# Side-chain swaps in a minibinder against TrbM

The target is the TrbM protein of Brachymonas denitrificans, or possibly one domain of it. The site is mostly helical, with contributions from loops and a strand. The binder has 84 residues and meets it through its second and third helices.

Target sequence: MSHYAIRTALAIASATFCLSQPASASTLFEGDVKLACEAILCLSSGSRPDECTPSLQRFFSIRHKKAWETIQARHDFLRQCPSANQDARMQSLVAAMANAAGSCQASRLNAMLAREKEVTVCEPRPNRGSWRWVHERNEEPACTTRTVRVVDNTLPYYCKAYYHHDYVAPGDLRPPRYVGEPEKGGRWQD

Starting binder: MKEEKALEELFEQIERTIRLFKRAETDGEPFEVFELAMDLATKLLQAQGKYPKSKKFNKAYKKFMDAYDDFLKKNDDDFSFFFE

Folding the sequences together gives this model.
């Protein structure tokens, strides 16, 4: 009866679009593919254990005369990792890494996420109604505006690499950590 | 069409960001401008797969990346470590 075949065919067609995922967990990675996958994890980490050296040396050795050529070649290198293409989030992360390589270390986050913020600092005024205190009644307001340097405490999305399947990270990878509050001198630490 | 509208928005972002590079020389907040430029460069890298044969996109992409490279070089004390 042909009615059953039609229903079965629709279900099978839907499942076919998921085949792009299976290579991540069961595939042995070697050469530049392995190095690309390790580089993604190492670049998204606040820590750089010695096990990251081969992948990061391979990645940072990619250099061209123009910055955009270097950025494009580094992006192409990272995309060799199957997990770099696993979903839209990882695709965005890998593209950002090519532009902001090493930006997940604390010193680089503290430089990149710094901004100037105008802060109004008001001093308590002397007693305004006291005649003994008033010899210059047209004094400027007790408030002054200062510019302070504030480091944003929002971790960039490209510092949050995640593979769908278990992958053995090269060494002890730790996320960067924010300490303190932004307006009170808070900073990223490794 | 939807594709041409998306391209026009990218081109407008490119022009705005290039203008900010010039302002950073006078107004003095290179890291704020860098953050915007990095976000745009990221979007452009992702968009390359969508417009592989668009000469207009490729020309705008190169224009932005050349301006971005000049910005990074002019502020080398602040940004050189991002590439090392």
């Amino acid at each position: 009866m042909s009615h059953y075949a039609i229903r079965t065919a629709l279900a099978i067609a839907s499942a076919t679009f998921c085949l792009s995922q299976p290579a991540s967990a069961s595939t042995l990675f070697e050469g530049d593919v392995k190095l690309a996958c390790e580089a993604i994890l190492c670049l998204s980490s606040g820590s750089r254990p010695d096990e990251c050296t081969p992948s990061l040396q391979r990645f940072f050795s990619i250099r061209h005369k123009k910055a955009w050529e270097t950025i494009q070649a580094r992006h192409d290198f990272l995309r060799q990792c199957p997990s770099a293409n696993q979903d839209a989030r990882m695709q965005s992360l890998v593209a950002a890494m090519a532009n902001a390589a090493g930006s997940c270390q604390a010193s680089r986050l503290n430089a990149m996420l710094a901004r100037e913020k105008e802060v109004t600092v008001c001093e308590p005024r002397p007693n305004r109604g006291s005649w003994r205190w008033v010899h210059e009644r047209n004094e400027e307001p007790a408030c002054t505006t200062r510019t302070v340097r504030v480091v944003d405490n929002t971790l960039p999305y490209y510092c949050k690499a995640y593979y769908h399947h278990d992958y053995v990270a090269p060494g002890d990878l730790r996320p960067p950590r924010y300490v303190g509050e932004p307006e009170k001198g808070g900073r990223w630490q490794d | 069409m939807k594709e041409e509208k998306a391209l026009e928005e990218l081109f407008e972002q490119i022009e705005r960001t290039i203008r900010l590079f010039k302002r950073a020389e006078t107004d003095g907040e290179p890291f704020e401008v860098f953050e915007l430029a990095m976000d745009l460069a990221t979007k452009l890298l992702q968009a390359q797969g969508k417009y592989p044969k668009s000469k207009k996109f490729n020309k705008a992409y190169k224009k932005f990346m050349d301006a971005y490279d000049d910005f990074l070089k002019k502020n080398d004390d602040d940004f050189s470590f991002f590439f090392e």

All structures and outcomes here are computed predictions, not assay results. Each mutant is built on the best design so far, called the template, and compared with it. Swapped residues always belong to the binder, and the partners they touch to the target.

## F34→N/M38→Q

In helix 2, F34 rests on M112, and M38 on A100 and Y158. Making both polar weakens predicted binding. No reliable pose emerges, probably because this patch needs nonpolar cover.

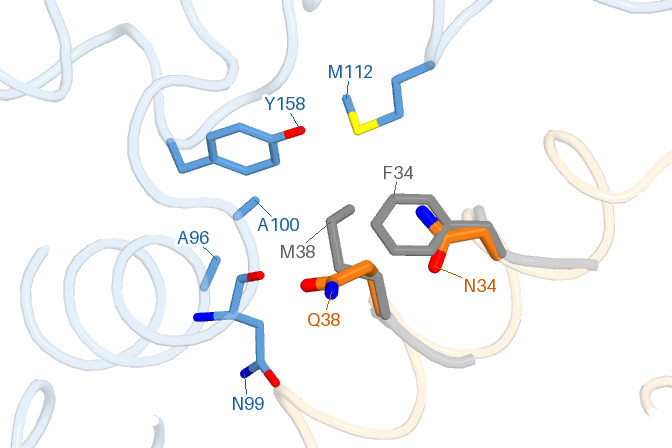
F34→N/M38→Q, laid onto the earlier pose near target A100, M112 and Y158, with old side chains gray, new ones orange and target residues blue. In every panel, a dashed line is a polar contact in that particular model; a bond that most other predictions lack is treated as absent in the text.

## E35→Q/Y61→K

E35 in helix 2 has no steady partner, and Y61 in helix 3 grazes W68 and Q72. In the model, this mutant looks like a large improvement, and it becomes the template. Q35 packs against M112 and hydrogen-bonds to its backbone, while K61 makes no lasting contact. A neutral amide can donate that bond where glutamate cannot, though neither swap is tested alone.

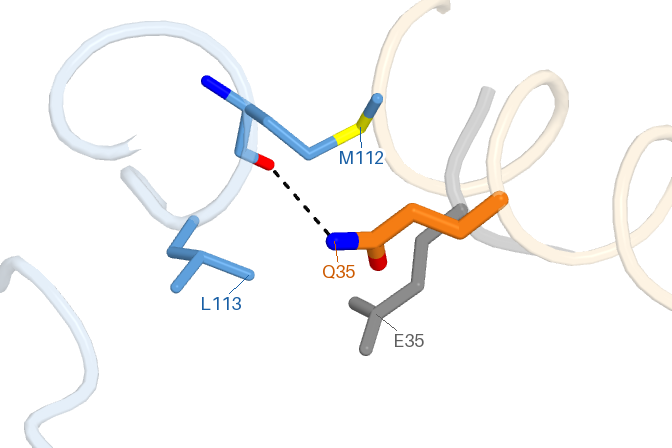
E35→Q beside target M112 and L113.

## T42→L/Q48→L/F82→D

T42 lies against A95 and A96 and hydrogen-bonds to N99, Q48 bonds to Q72, and F82 covers A100, R108 and M112. Bearing these swaps, the binder is predicted to bind far less strongly. It finds no dependable pose, plausibly because leucines cannot make those bonds and aspartate puts charge on a largely nonpolar patch.

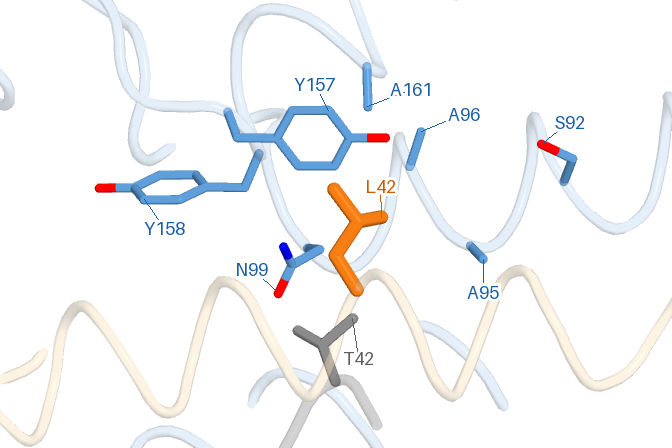
T42→L near target A95, A96 and N99.

## T42→N/Q48→E/E84→Q

T42 and Q48 bond to N99 and Q72 respectively, while terminal E84 skims F60 and R63. Introduced into the template, the swaps produce a loss in predicted binding. N42 bonds to Y157 instead, and E48 and Q84 only brush the target. The two original hydrogen bonds may be worth more than their replacement.

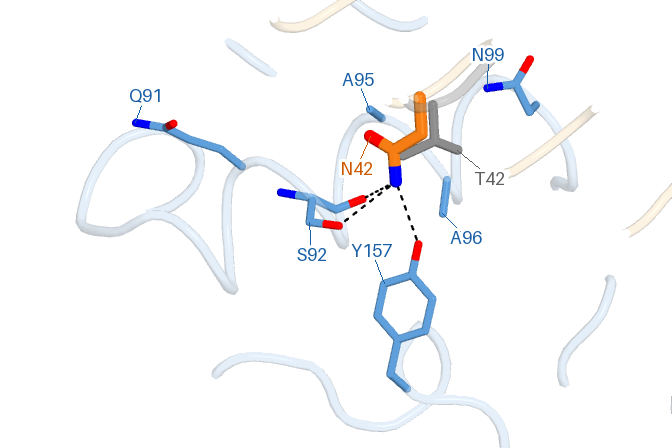
T42→N among target A95, N99 and Y157.

## T42→N/F82→Y

The binder changes at T42, beside N99, and at F82, over A100, R108 and M112. What follows is a large predicted impairment. Y82 bonds to the backbone of N99, but N42 hardly engages, and binder Q35 leaves M112. The added hydroxyl may displace its neighbours.

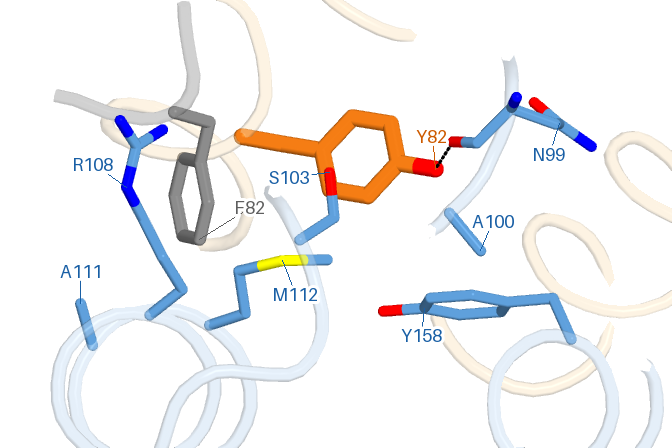
F82→Y near target N99, S103, R108 and M112.

## A41→E/F64→Y

A41 sits against W68, which F64 just reaches. Swapping both greatly weakens modelled binding. Neither new side chain packs well, and the bonds from binder Q35 to M112 and T42 to N99 disappear. Glutamate is probably too large and charged for the space beside the tryptophan.

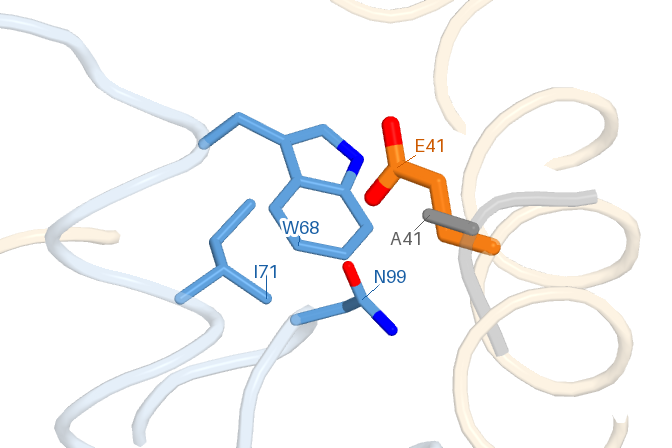
A41→E beside target W68, I71 and N99.

## A41→S/L72→V/E84→I

A41 contacts W68, while L72 lightly touches A67, and E84 skims F60 and R63. This mutant looks like a long step backward in the prediction. S41 keeps W68 and V72 packs on A67, but I84 lacks a partner, and binder F82 and F83 lose A100 and I71. Disturbed packing near the binder's C-terminus may be responsible.

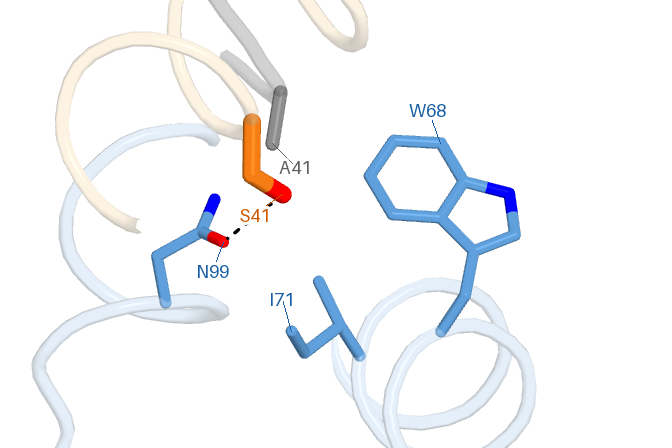
A41→S near target W68 and I71.

## Q46→D/F83→R

Q46 leans on S92, and F83 packs against I71 while its backbone bonds to R74. With these swaps, the binder is expected to bind much less strongly. D46 scarcely reaches S92, and R83 only grazes R63. Arginine likely suits neither nonpolar I71 nor positive R74.

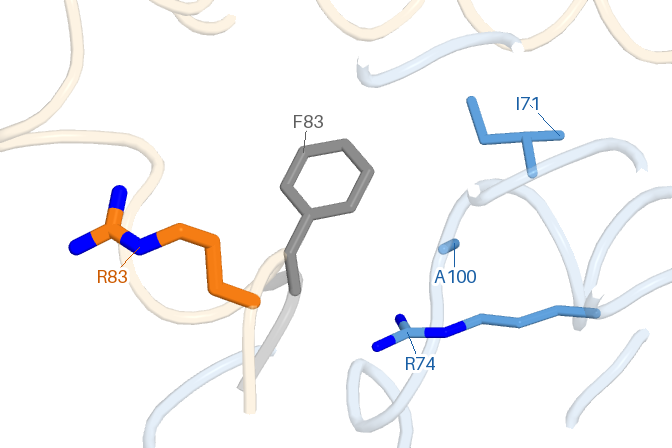
F83→R near target I71 and R74.

## F31→L/L45→F/E84→D

F31 covers A111 and M112, L45 nestles among W68, Q72, H75 and A95, and E84 is peripheral. In the template, these swaps produce a large computed loss. No convincing pose forms; a rigid ring may not fit leucine's place.

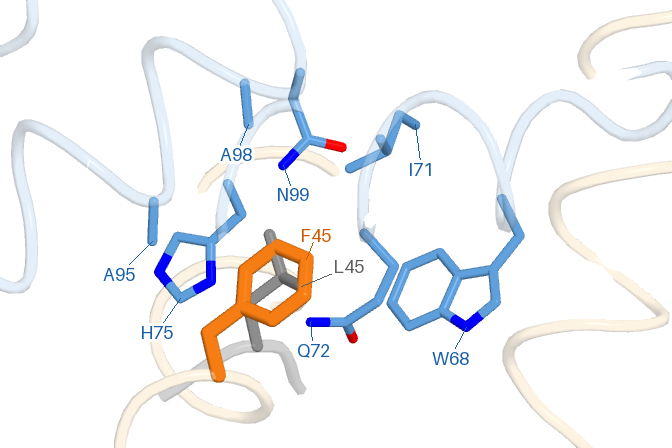
L45→F among target W68, Q72, H75 and A95.

## Q46→E/M65→K/E84→Q

The swaps fall on Q46, which touches S92, M65, which lies on W68, and loosely held E84. Severe impairment is predicted. E46 gains a bond to S92, but K65 approaches the like-charged K66, and binder Q35 loses its bond to M112. Repulsion may contribute, although the cause cannot be isolated.

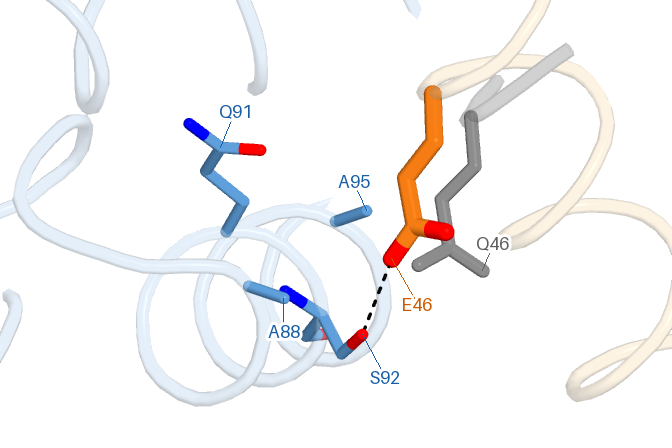
Q46→E beside target Q91, S92 and A95.

## F31→M/D39→N

F31 packs on A111 and M112, whereas D39 has no stable partner. The pair of swaps strengthens predicted binding and is carried forward. M31 touches the target only lightly and N39 has no steady contact, so the contacts do not explain the gain.

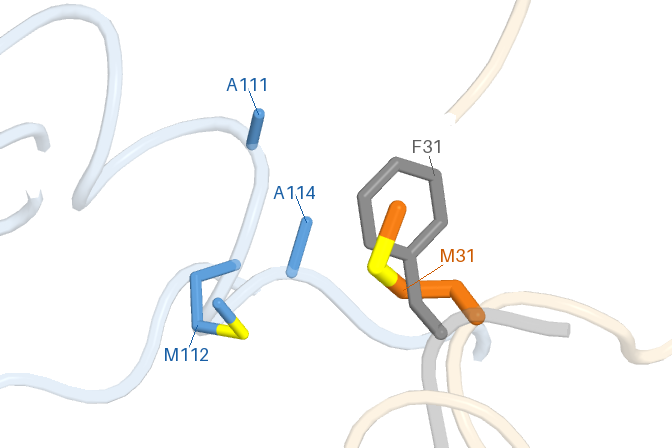
F31→M near target A111, M112 and A114.

## M65→R/Y68→F/L72→S

In helix 3, M65 rests on W68, while the binder's Y68 and L72 graze I71 and A67 respectively. The modelled mutant looks like an improvement and becomes the template. R65 stays on the target's W68, F68 packs against it and A67, and S72 bonds to the backbone of A67. A closer fit here is the likely benefit, shared in unknown proportions. Positive charge at binder position 65 appears tolerable, at least as arginine.

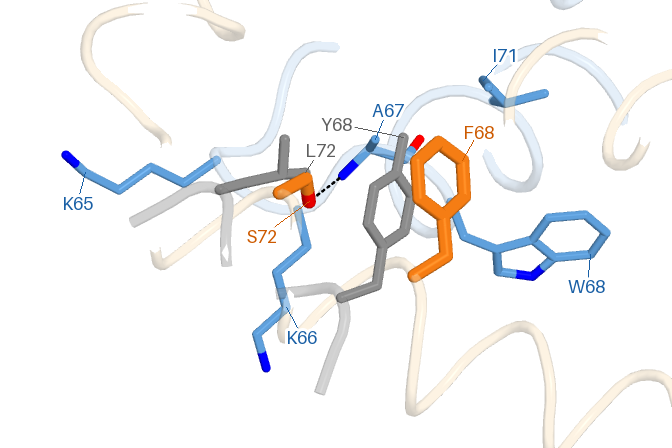
Y68→F/L72→S near target K66, A67 and W68.

## Q35→R/L45→Y/G49→A

Q35 now contacts M112, L113 and P156 and bonds to R115; L45 meets W68, H75 and A95; G49 skims Q91. Carrying these swaps, the binder is predicted to bind less strongly. Y45 bonds to Q72 and R35 to the backbone of M112, but the R115 bond goes, as does binder M38's bond to N99. The larger side chains may nudge helix 2 out of position.

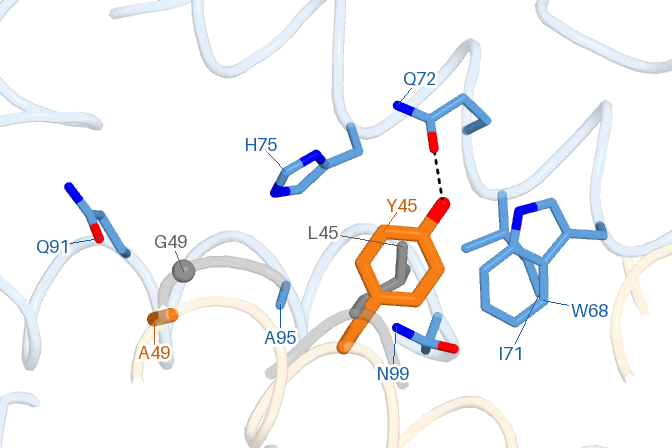
L45→Y/G49→A near target W68, Q72, H75 and Q91.

## N39→L/L45→W

In this template N39 bonds to the backbones of Y157 and Y158, and L45 packs between W68, H75 and A95. Replacing them produces a large loss in predicted binding. No reliable pose remains. Leucine cannot supply the amide's bonds, and tryptophan probably crowds position 45, consistent with the other aromatics tried there.

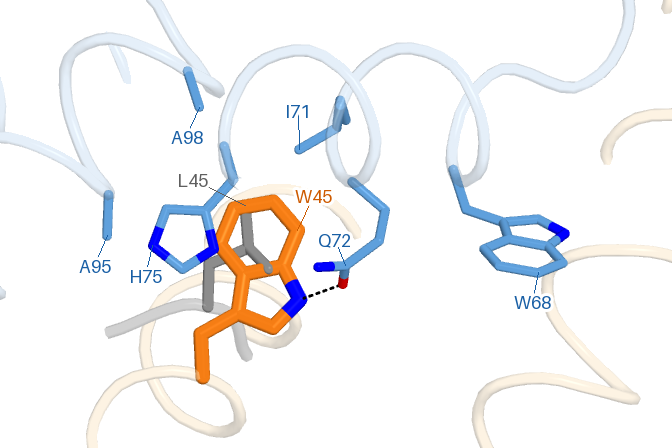
L45→W among target W68, H75 and A95.

## E32→D/D69→N/S72→L

The binder changes at E32, which lies against R115; D69, which bonds to the backbones of A67, W68 and E69; and S72, which bonds to that of A67. The computed consequence is severe impairment. The model settles on no clear pose. Aspartate and serine plausibly cap the start of this target helix, a role asparagine fills less well and leucine cannot fill.

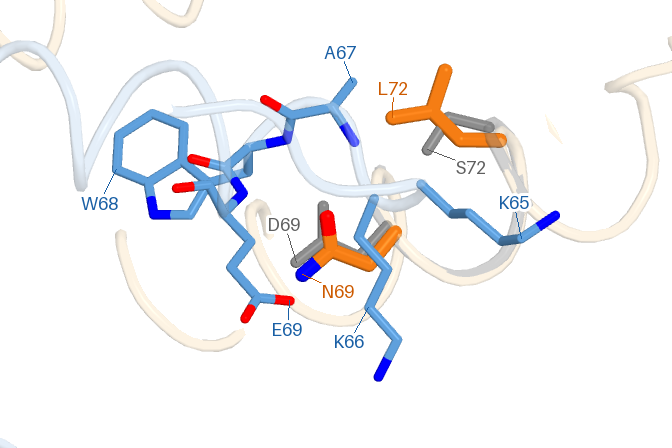
D69→N/S72→L, laid onto the earlier pose beside target A67, W68 and E69.

## Q48→D/K61→S

Q48 brushes H75 and R79, and K61 now lies along W68. Shortening both greatly weakens predicted binding. Neither replacement holds a contact, the pose shifts, and binder M31 and F34 lose M112. The longer side chains may steady the whole arrangement.

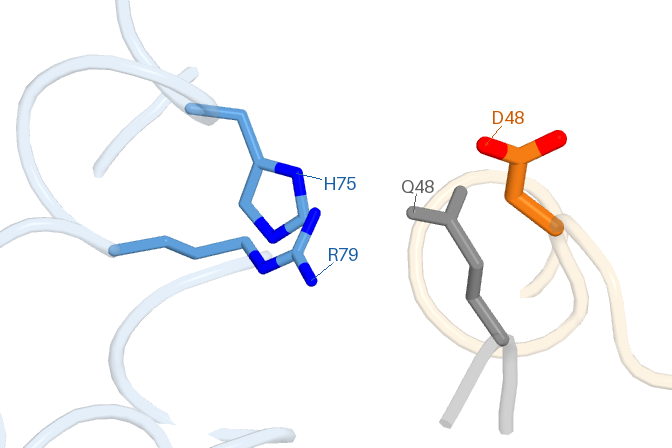
Q48→D near target H75 and R79.

## The resulting design

The best design overall is the M65→R/Y68→F/L72→S mutant, which also inherits E35→Q/Y61→K and F31→M/D39→N. It is predicted to bind far better than the starting binder, with a confidently modelled interface.

Final binder: MKEEKALEELFEQIERTIRLFKRAETDGEPMEVFQLAMNLATKLLQAQGKYPKSKKFNKAKKKFRDAFDDFSKKNDDDFSFFFE

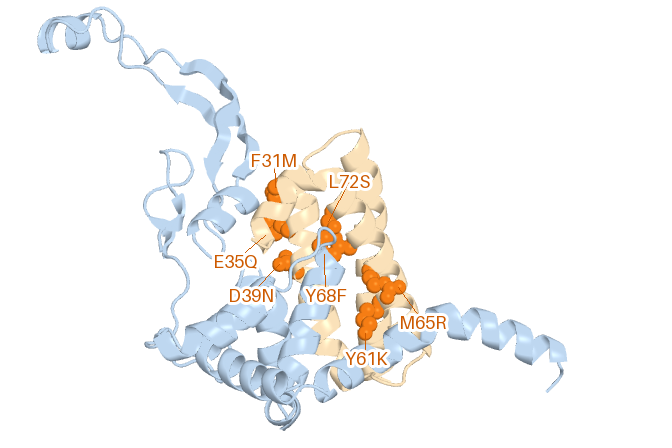
The final complex, with the target pale blue, the binder pale orange and side chains that differ from the start as orange spheres.

## What the target asks of a binder

The predictions favor nonpolar cover at two centres. Target M112 and its neighbours take binder M31, F34, M38, F81 and F82. Target W68 takes a small A41, a leucine at 45, rings at 64 and 68, and the long stems of K61 and R65, with binder F83 covering nearby I71.

Around these centres, the favored polar groups are mostly neutral. Binder Q35 bonds to R115, N39 to the backbones of Y157 and Y158, T42 to N99, and Q46 to S92. Binder D69 and S72 supply short oxygen-bearing side chains for the target backbone around A67.

Because every mutant combines swaps, the cautions are inferences. The predictions disfavor aromatics at binder position 45, acids at 41, 46 and 48, replacement of T42, and polar or charged side chains at 34, 38, 82 and 83. They also suggest that a new hydrogen bond seldom pays when it comes at the expense of established contacts.